Scientist: The target is a putative pre-16S rRNA nuclease from an Actinomycetota bacterium: MRKIGLDVGSRRTGVALSDALCVTAQPFTTIYRSNFDDEVKTLRKLIEDHNVNEVIVGIPYSLNGTVGPQAQLVIDYIAKLRDNLNIPVLEWDERLTTVLAERSLASANLSHNKKKKLVDKVAAALILQSYLDSVQKKGR

The starting nanobody, numbered sequentially, is: DVQLQASGGGSVQAGGSLRLSCVASQNISNISMMGWYRQVPGSQRERVALINRKGSFYAGSVEGRFTISRDNAKNSIYLQMNNLKPEDSAVYYCRAFLIRDYWGQGTQVTVSS

Co-folded model of the target and the binder:
């Protein structure tokens, strides 16, 4: 069964999807923020269509690990997801993965709008990949 | 920080029952999702049961034998384990899904044939 990674922003949520063996994460799609009911309906469909058994959501902690205003908004969103999904919704620290996504795309020289959409998906993929890698390390 | 204390493990013969308890150090009424996981040496922790405000969800290997429940007044979740099998032998951990993952210390369950 596959995993979903989410990078929840104010206007867009980046979506990444793992392979069936949960080895690699790939950028998949973007969900535009509107209202929670439409967003969770879209997410349920992705979960069903791709046989997903976990959702991993990046938390934008401050570099010192504190919860700022943006992190609190994502935390509140995760609580709503947990009440409306029947699979685990896991929090994942994204402090390093967001920086890596921005560095990766800085050299690509894309248009401004295309770059923003791609950053969301790539950030989601790095969040998910970091989680997948950590699960393999614990298995050691 | 939430501290979770799991208890109720022990040794039992196959076909027996155990009830695990997990007591939280804080009010759990605001925690949307909690659950039980188990681990045998050399393996990753596997999900056994989840509970949210709308229902309970189980791994296929324990469905029909195990029941997760929640008592907000006692700040506790429970796992009633019936018809235990040797394959159920593991360290059982409770988990709270908050801003960071919180795990209990775990309680050993040993089922002899």
């Amino acid at each position: 069964m596959r995993k979903i990674g989410l990078d929840v922003g104010s206007r867009r949520t980046g979506v990444a999807l793992s392979d069936a063996l949960c080895v690699t994460a790939q950028p998949f799609t973007t969900i535009y923020r509107s209202n929670f009911d439409d967003e969770v309906k879209t997410l349920r469909k992705l979960i069903e269509d791709h046989n997903v058994n976990e959702v991993i959501v990046g938390i934008p902690y401050s570099l010192n690990g504190t919860v700022g205003p943006q992190a609190q908004l994502v935390i509140d969103y995760i609580a709503k997801l947990r009440d409306n999904l029947n699979i685990p919704v896991l929090e994942w620290d994204e402090r390093l993965t967001t920086v890596l996504a921005e560095r990766s795309l800085a050299s690509a020289n894309l248009s401004h709008n295309k770059k923003k959409k791609l950053v969301d998906k790539v950030a989601a993929a790095l969040i998910l990949q970091s989680y997948l890698d950590s699960v393999q390390k614990k298995g050691r | 920080d939430v501290q979770l204390q799991a208890s109720g493990g022990g040794s039992v013969q196959a076909g027996g029952s155990l009830r695990l308890s997990c007591v939280a150090s804080q009010n759990i009424s605001n925690i949307s999702m909690m659950g039980w996981y188990r681990q045998v040496p050399g393996s990753q922790r596997e999900r056994v049961a989840l509970i949210n405000r709308k229902g309970s969800f189980y791994a296929g290997s324990v469905e029909g034998r195990f029941t997760i429940s929640r008592d907000n007044a006692k700040n506790s979740i429970y796992l009633q384990m019936n018809n235990l099998k040797p394959e159920d032998s593991a360290v059982y951990y409770c988990r709270a899904f908050l801003i960071r993952d919180y795990w209990g210390q775990g309680t050993q369950v040993t089922v002899s044939s």

Colleague: Every structure and effect here comes from a structure prediction model, with no binding measurements behind it.

Scientist: What does S32V+M33Q+F97Y do to the binder?

Colleague: The modelled interaction gets weaker. Originally, S32 and M33 in CDR1 lie against target R82, with M33 also reaching I87. F97 in CDR3 rests on target R82, P88 and L90, and its backbone hydrogen-bonds to that arginine. The variant cannot be placed reliably, and no single edit can be blamed.

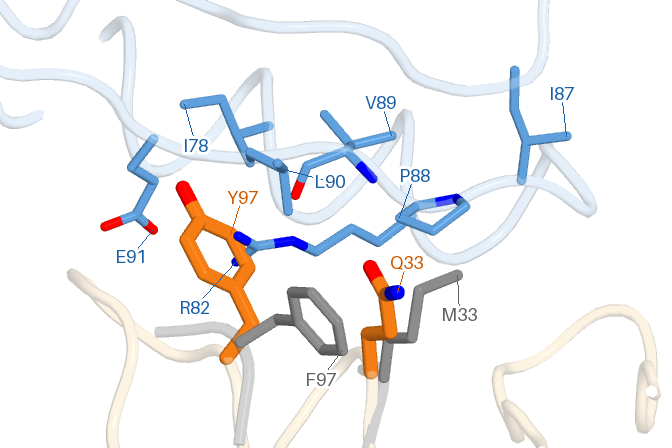
F97Y and M33Q are overlaid on the earlier pose near target R82, I87 and L90, with old side chains gray, new ones orange and target residues blue. The close-ups each come from a single predicted structure, whose polar contacts are dashed; some don't hold up in repeat predictions, and the text doesn't count them.

Scientist: And N52K+F97Y+I99R?

Colleague: It underperforms the start in silico. N52 in CDR2 hydrogen-bonds to the target backbone at R82 and L85, while the backbone of I99 in CDR3 bonds to target E91. A long lysine may fit poorly there, but the new contacts are uncertain.

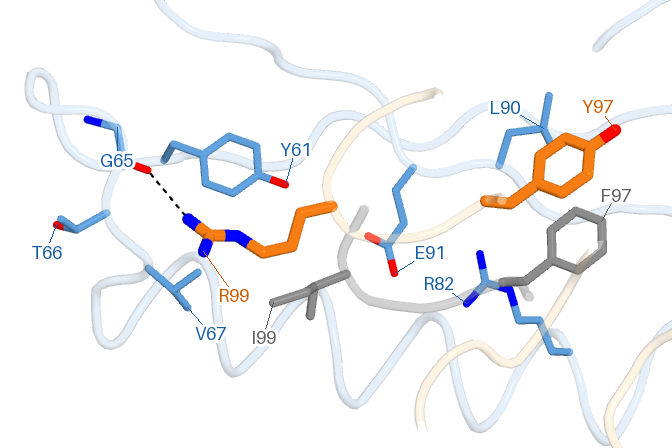
I99R and F97Y appear with target Y61, G65, R82 and E91.

Scientist: What about F97E alone?

Colleague: That is a predicted loss, with no dependable pose. Charged glutamate is probably a poor replacement for a ring lying on the target's nonpolar P88 and L90.

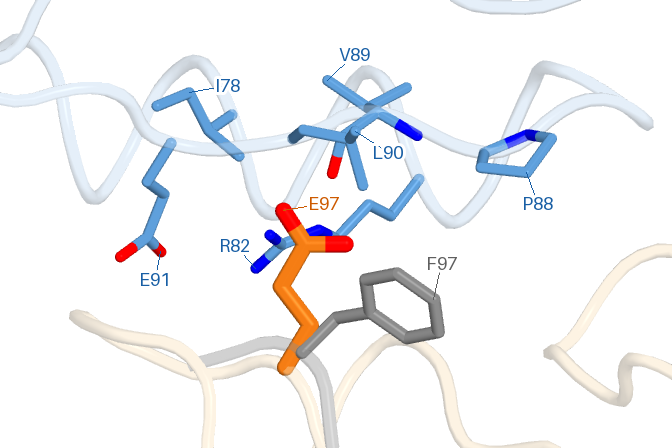
F97E is overlaid on the earlier pose beside target R82, P88 and L90.

Scientist: How does S32V+F57Y fare?

Colleague: It is predicted to be deleterious. The edits remove a hydroxyl beside target R82 and add one to the CDR2 ring touching target N86. The variant's placement is unresolved, so contacts offer no explanation.

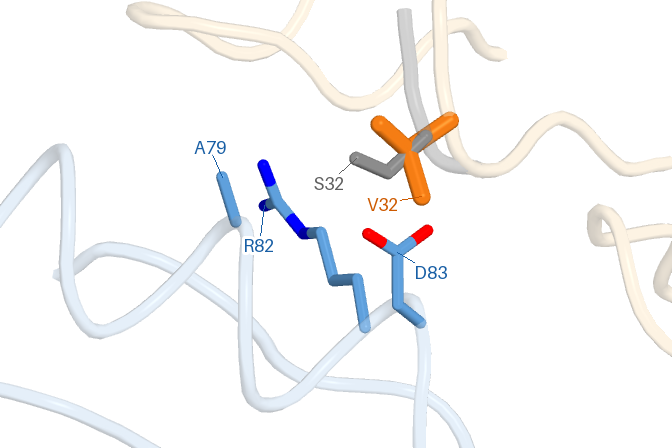
S32V is shown with target A79, R82 and D83.

Scientist: And F57Y+F97R?

Colleague: The modelled interaction weakens, and the pose is uncertain. A positive charge may suit target P88 and L90 no better than a negative one, although F57Y could contribute.

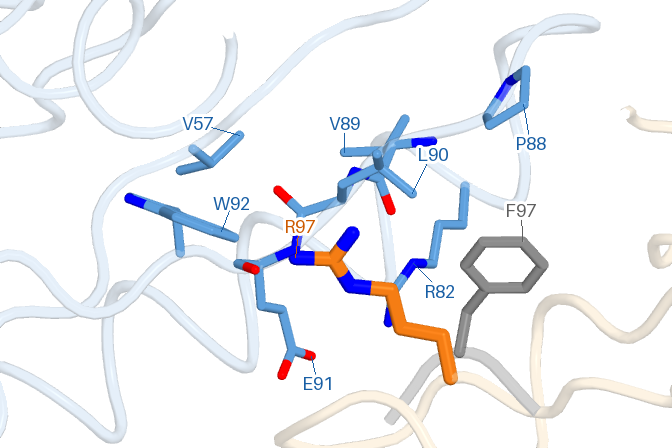
F97R is overlaid on the earlier pose near target R82, P88 and L90.

Scientist: What happens with N30S+M33Q in CDR1?

Colleague: It gives a large predicted gain and becomes the working design. Where methionine only leaned on target R82 and I87, glutamine hydrogen-bonds to the backbone of target R82, I87 and V89. Its amide can both donate and accept, which suits exposed backbone. Binder position 30 has no lasting contact before or after, so Q33 is the likelier cause, though it is not isolated.

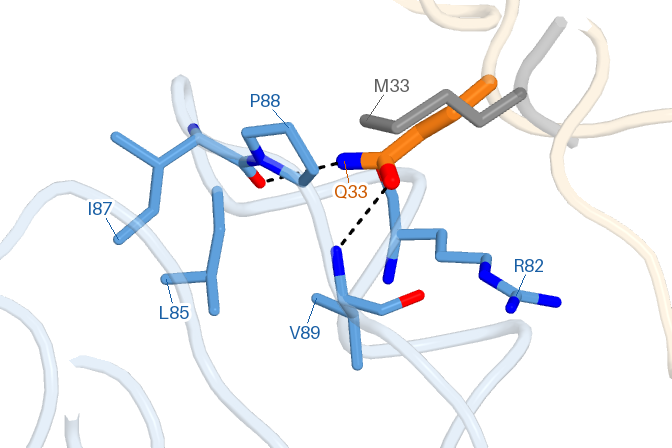
M33Q is shown among target R82, I87 and V89.

Scientist: From there, what does Q33E+D101I do?

Colleague: The modelled interaction gets much weaker, with no reliable placement. Glutamate lacks glutamine's hydrogen-bond donor and would probably face the target's backbone carbonyls with a negative charge. D101 in CDR3 only grazes target L90, but its replacement may matter too.

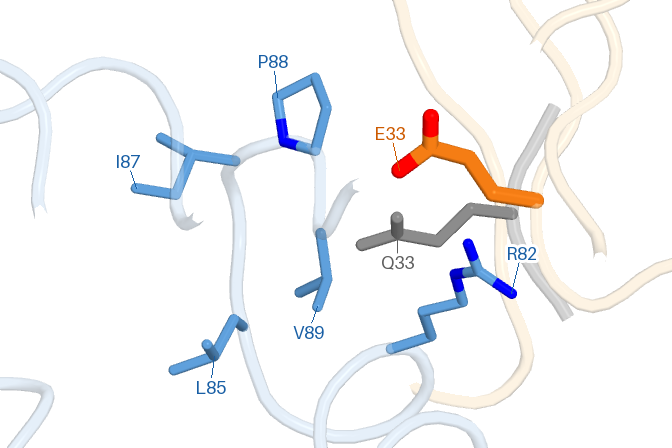
Q33E is overlaid on the earlier pose among target R82, I87 and V89.

Scientist: And I99S?

Colleague: It is predicted to be beneficial and is carried forward. Isoleucine lay against target E91 and made a backbone hydrogen bond to it, whereas the small, polar serine hardly reaches it. These contacts don't explain the gain.

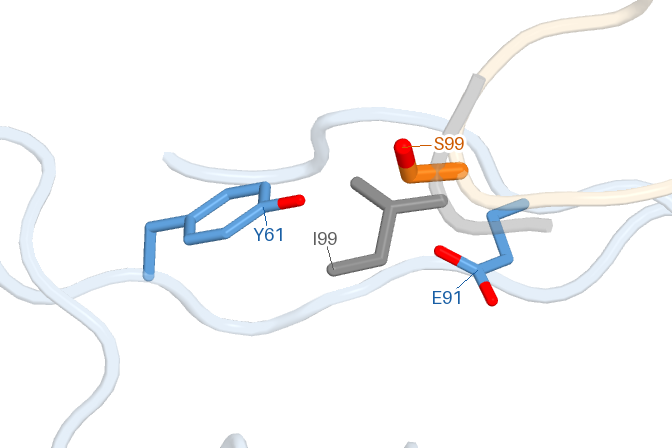
I99S appears beside target Y61 and E91.

Scientist: What about S32V+S56A+S99R?

Colleague: It outperforms the working design in silico and replaces it. The long R99 lies along target Y61 and hydrogen-bonds to it and to the G65 backbone, despite approaching the target's positive R95. V32 trades serine's hydrogen bond to target D83 for packing, while position 56 in CDR2 still lacks steady contact. The binder's backbone gains a bond from R53 to target D83 and loses one from L98 to target R82. The three edits' contributions aren't separated here.

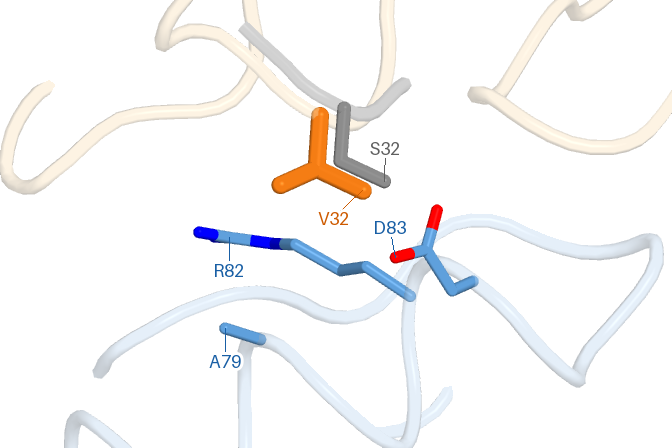
S32V is drawn beside target A79, R82 and D83.

Scientist: How does V32E do?

Colleague: It brings a large predicted loss. Glutamate keeps valine's contacts with target R82 and D83, adds A79, and forms a salt bridge with R82. However, binder N52, R53 and K54 each lose a contact with target D83. The new charge pair apparently cannot repay the disturbance to CDR2.

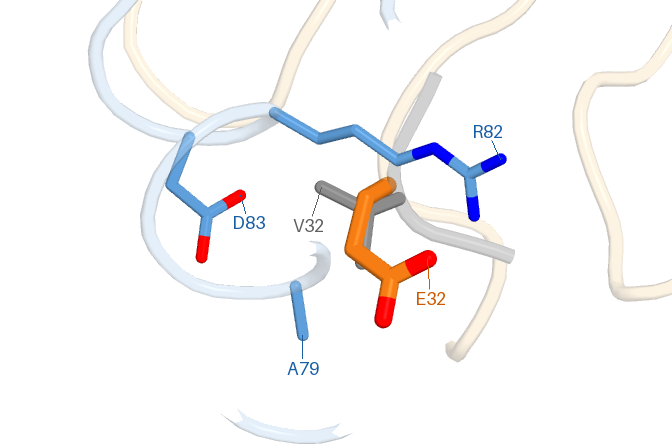
V32E is shown with target A79, R82 and D83.

Scientist: And F57Y+R95V+F97Y?

Colleague: That is predicted to be neutral and isn't kept. Both tyrosines preserve the phenylalanines' contacts. Replacing binder R95 in CDR3 removes a salt bridge to target E54, but also a like charge near target R140. Binder R47 and L98 gain contacts with target I87 and R82, while binder K54 and R99 let go of target D83 and Y61. These changes may cancel out.

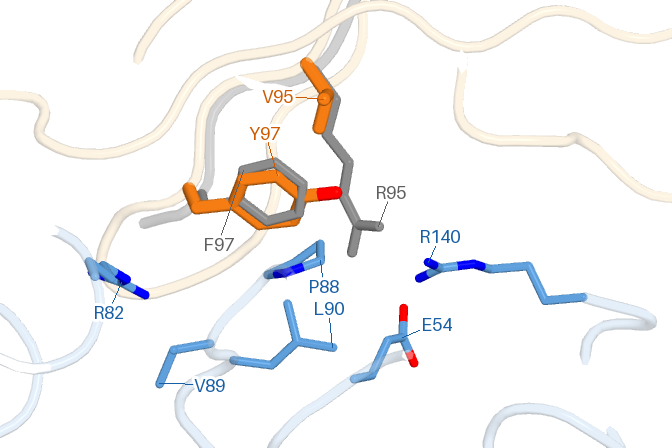
F97Y and R95V appear with target E54, P88, L90 and R140.

Scientist: What does F57Y+R99S give?

Colleague: It underperforms badly in silico. Y57 still touches target N86, but S99 merely brushes target E91, giving up arginine's hold on Y61 and G65. The binder shifts, and its N52 and K54 lose contacts with target D83. Arginine's reach probably matters, though serine served in an earlier working design.

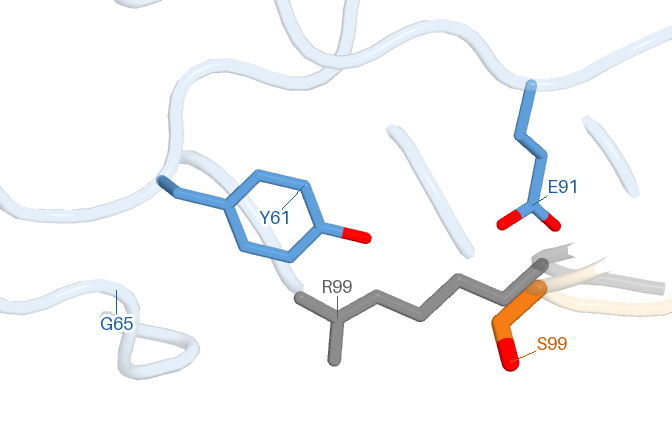
R99S is shown near target Y61, G65 and E91.

Scientist: What about R53E in CDR2?

Colleague: It is predicted to be strongly deleterious, leaving the pose unresolved. R53 rests against target D83 and bonds to it through backbone. Glutamate would plausibly repel that aspartate.

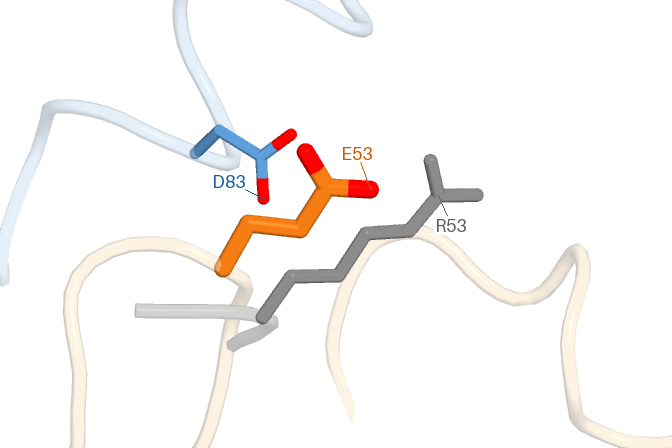
R53E is overlaid on the earlier pose beside target D83.

Scientist: And F97Y+R99S?

Colleague: The modelled interaction becomes far weaker, and no trustworthy pose emerges. Y97 kept its contacts in the neutral variant, so suspicion falls on losing R99's bonds to target Y61 and G65, although neither edit is isolated.

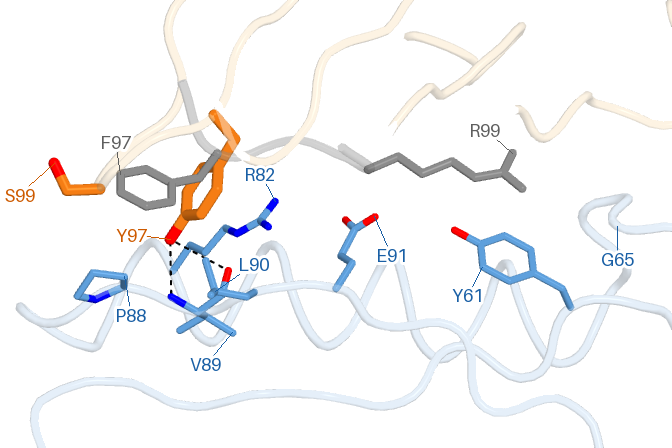
F97Y and R99S appear with target Y61, G65, P88 and L90.

Scientist: How does R53Y fare?

Colleague: The predicted loss is large, again without a settled pose. Tyrosine is uncharged, so repulsion cannot explain both replacements here. More likely, the site beside target D83 favors arginine's positive charge and flexible shape.

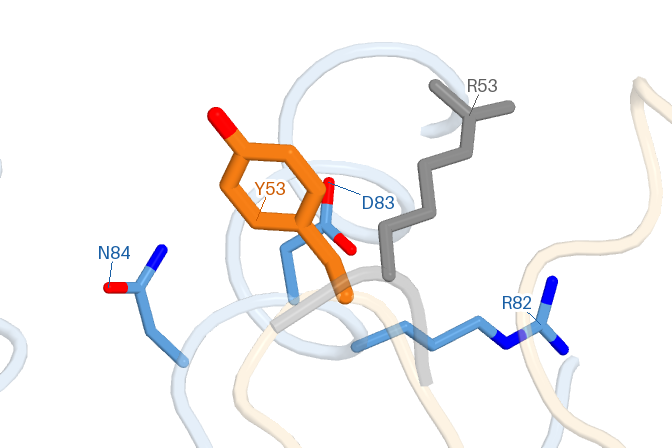
R53Y is overlaid on the earlier pose near target R82, D83 and N84.

Scientist: What happens with R95F+F97Q?

Colleague: It greatly underperforms in silico, and its contacts can't be assigned. It removes both the charge that pairs with target E54 and the ring that covers target P88 and L90. Either could be costly.

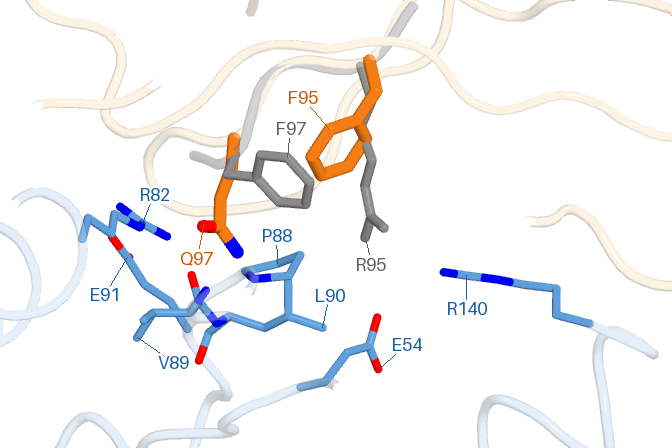
F97Q and R95F are overlaid on the earlier pose near target E54, P88 and L90.

Scientist: And R95V by itself?

Colleague: The modelled interaction gets weaker. Valine loses the salt bridge to target E54 and finds no stable partner. The backbone bond to target R82 passes from binder F97 to L98, and binder R47 and R99 lose contacts with target P88 and G65, respectively. R95V was tolerated alongside the two tyrosines, so its cost seems to depend on context.

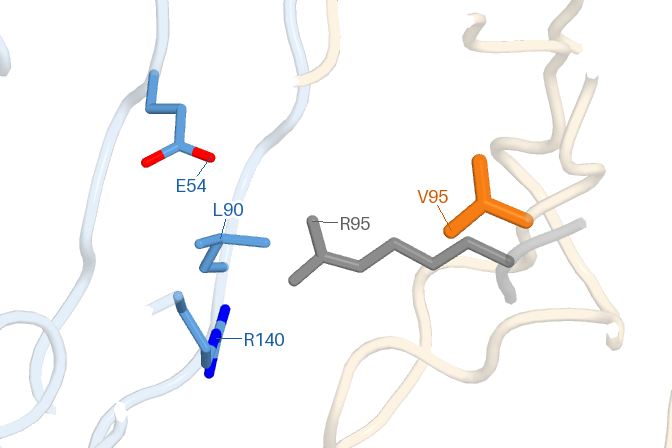
R95V is shown with target E54, L90 and R140.

Scientist: What about Q33F+F57N+R99S?

Colleague: It is predicted to be highly deleterious, with no reliable pose. Phenylalanine cannot reproduce Q33's hydrogen bonds to the target backbone, asparagine offers target N86 less surface, and serine is probably too short for target Y61 and G65. Any of these may contribute.

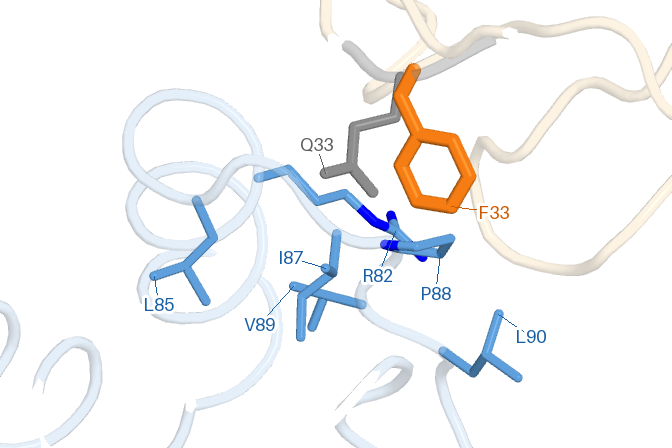
Q33F is overlaid on the earlier pose among target R82, I87 and V89.

Scientist: Which design comes out best overall?

Colleague: The one carrying N30S+S32V+M33Q+S56A+I99R, which far outperforms the start in silico and has a confidently predicted interface: DVQLQASGGGSVQAGGSLRLSCVASQNISSIVQMGWYRQVPGSQRERVALINRKGAFYAGSVEGRFTISRDNAKNSIYLQMNNLKPEDSAVYYCRAFLRRDYWGQGTQVTVSS

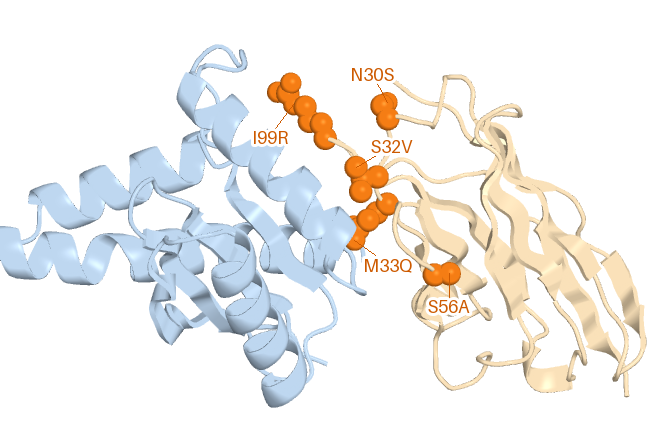
The whole final complex shows the target in pale blue and the binder in pale orange, with side chains that differ from the start as orange spheres.

Scientist: So what does this target want from a binder?

Colleague: The predictions favor hydrogen bonds to the target's backbone from R82 to V89, supplied by the amides of binder Q33 and N52. Around them, they favor an aromatic ring at binder position 97 over target P88 and L90, a small uncharged residue at 32, and arginine at 53 beside target D83. Binder R99 extends the interface to target Y61 and G65, while binder R95 pairs with target E54 but is dispensable in one combination.

They disfavor glutamate at binder positions 32, 53 and 97, and probably 33, as well as tyrosine at 53 and, probably, shortening R99. Even a new salt bridge can accompany a predicted loss when neighboring contacts give way.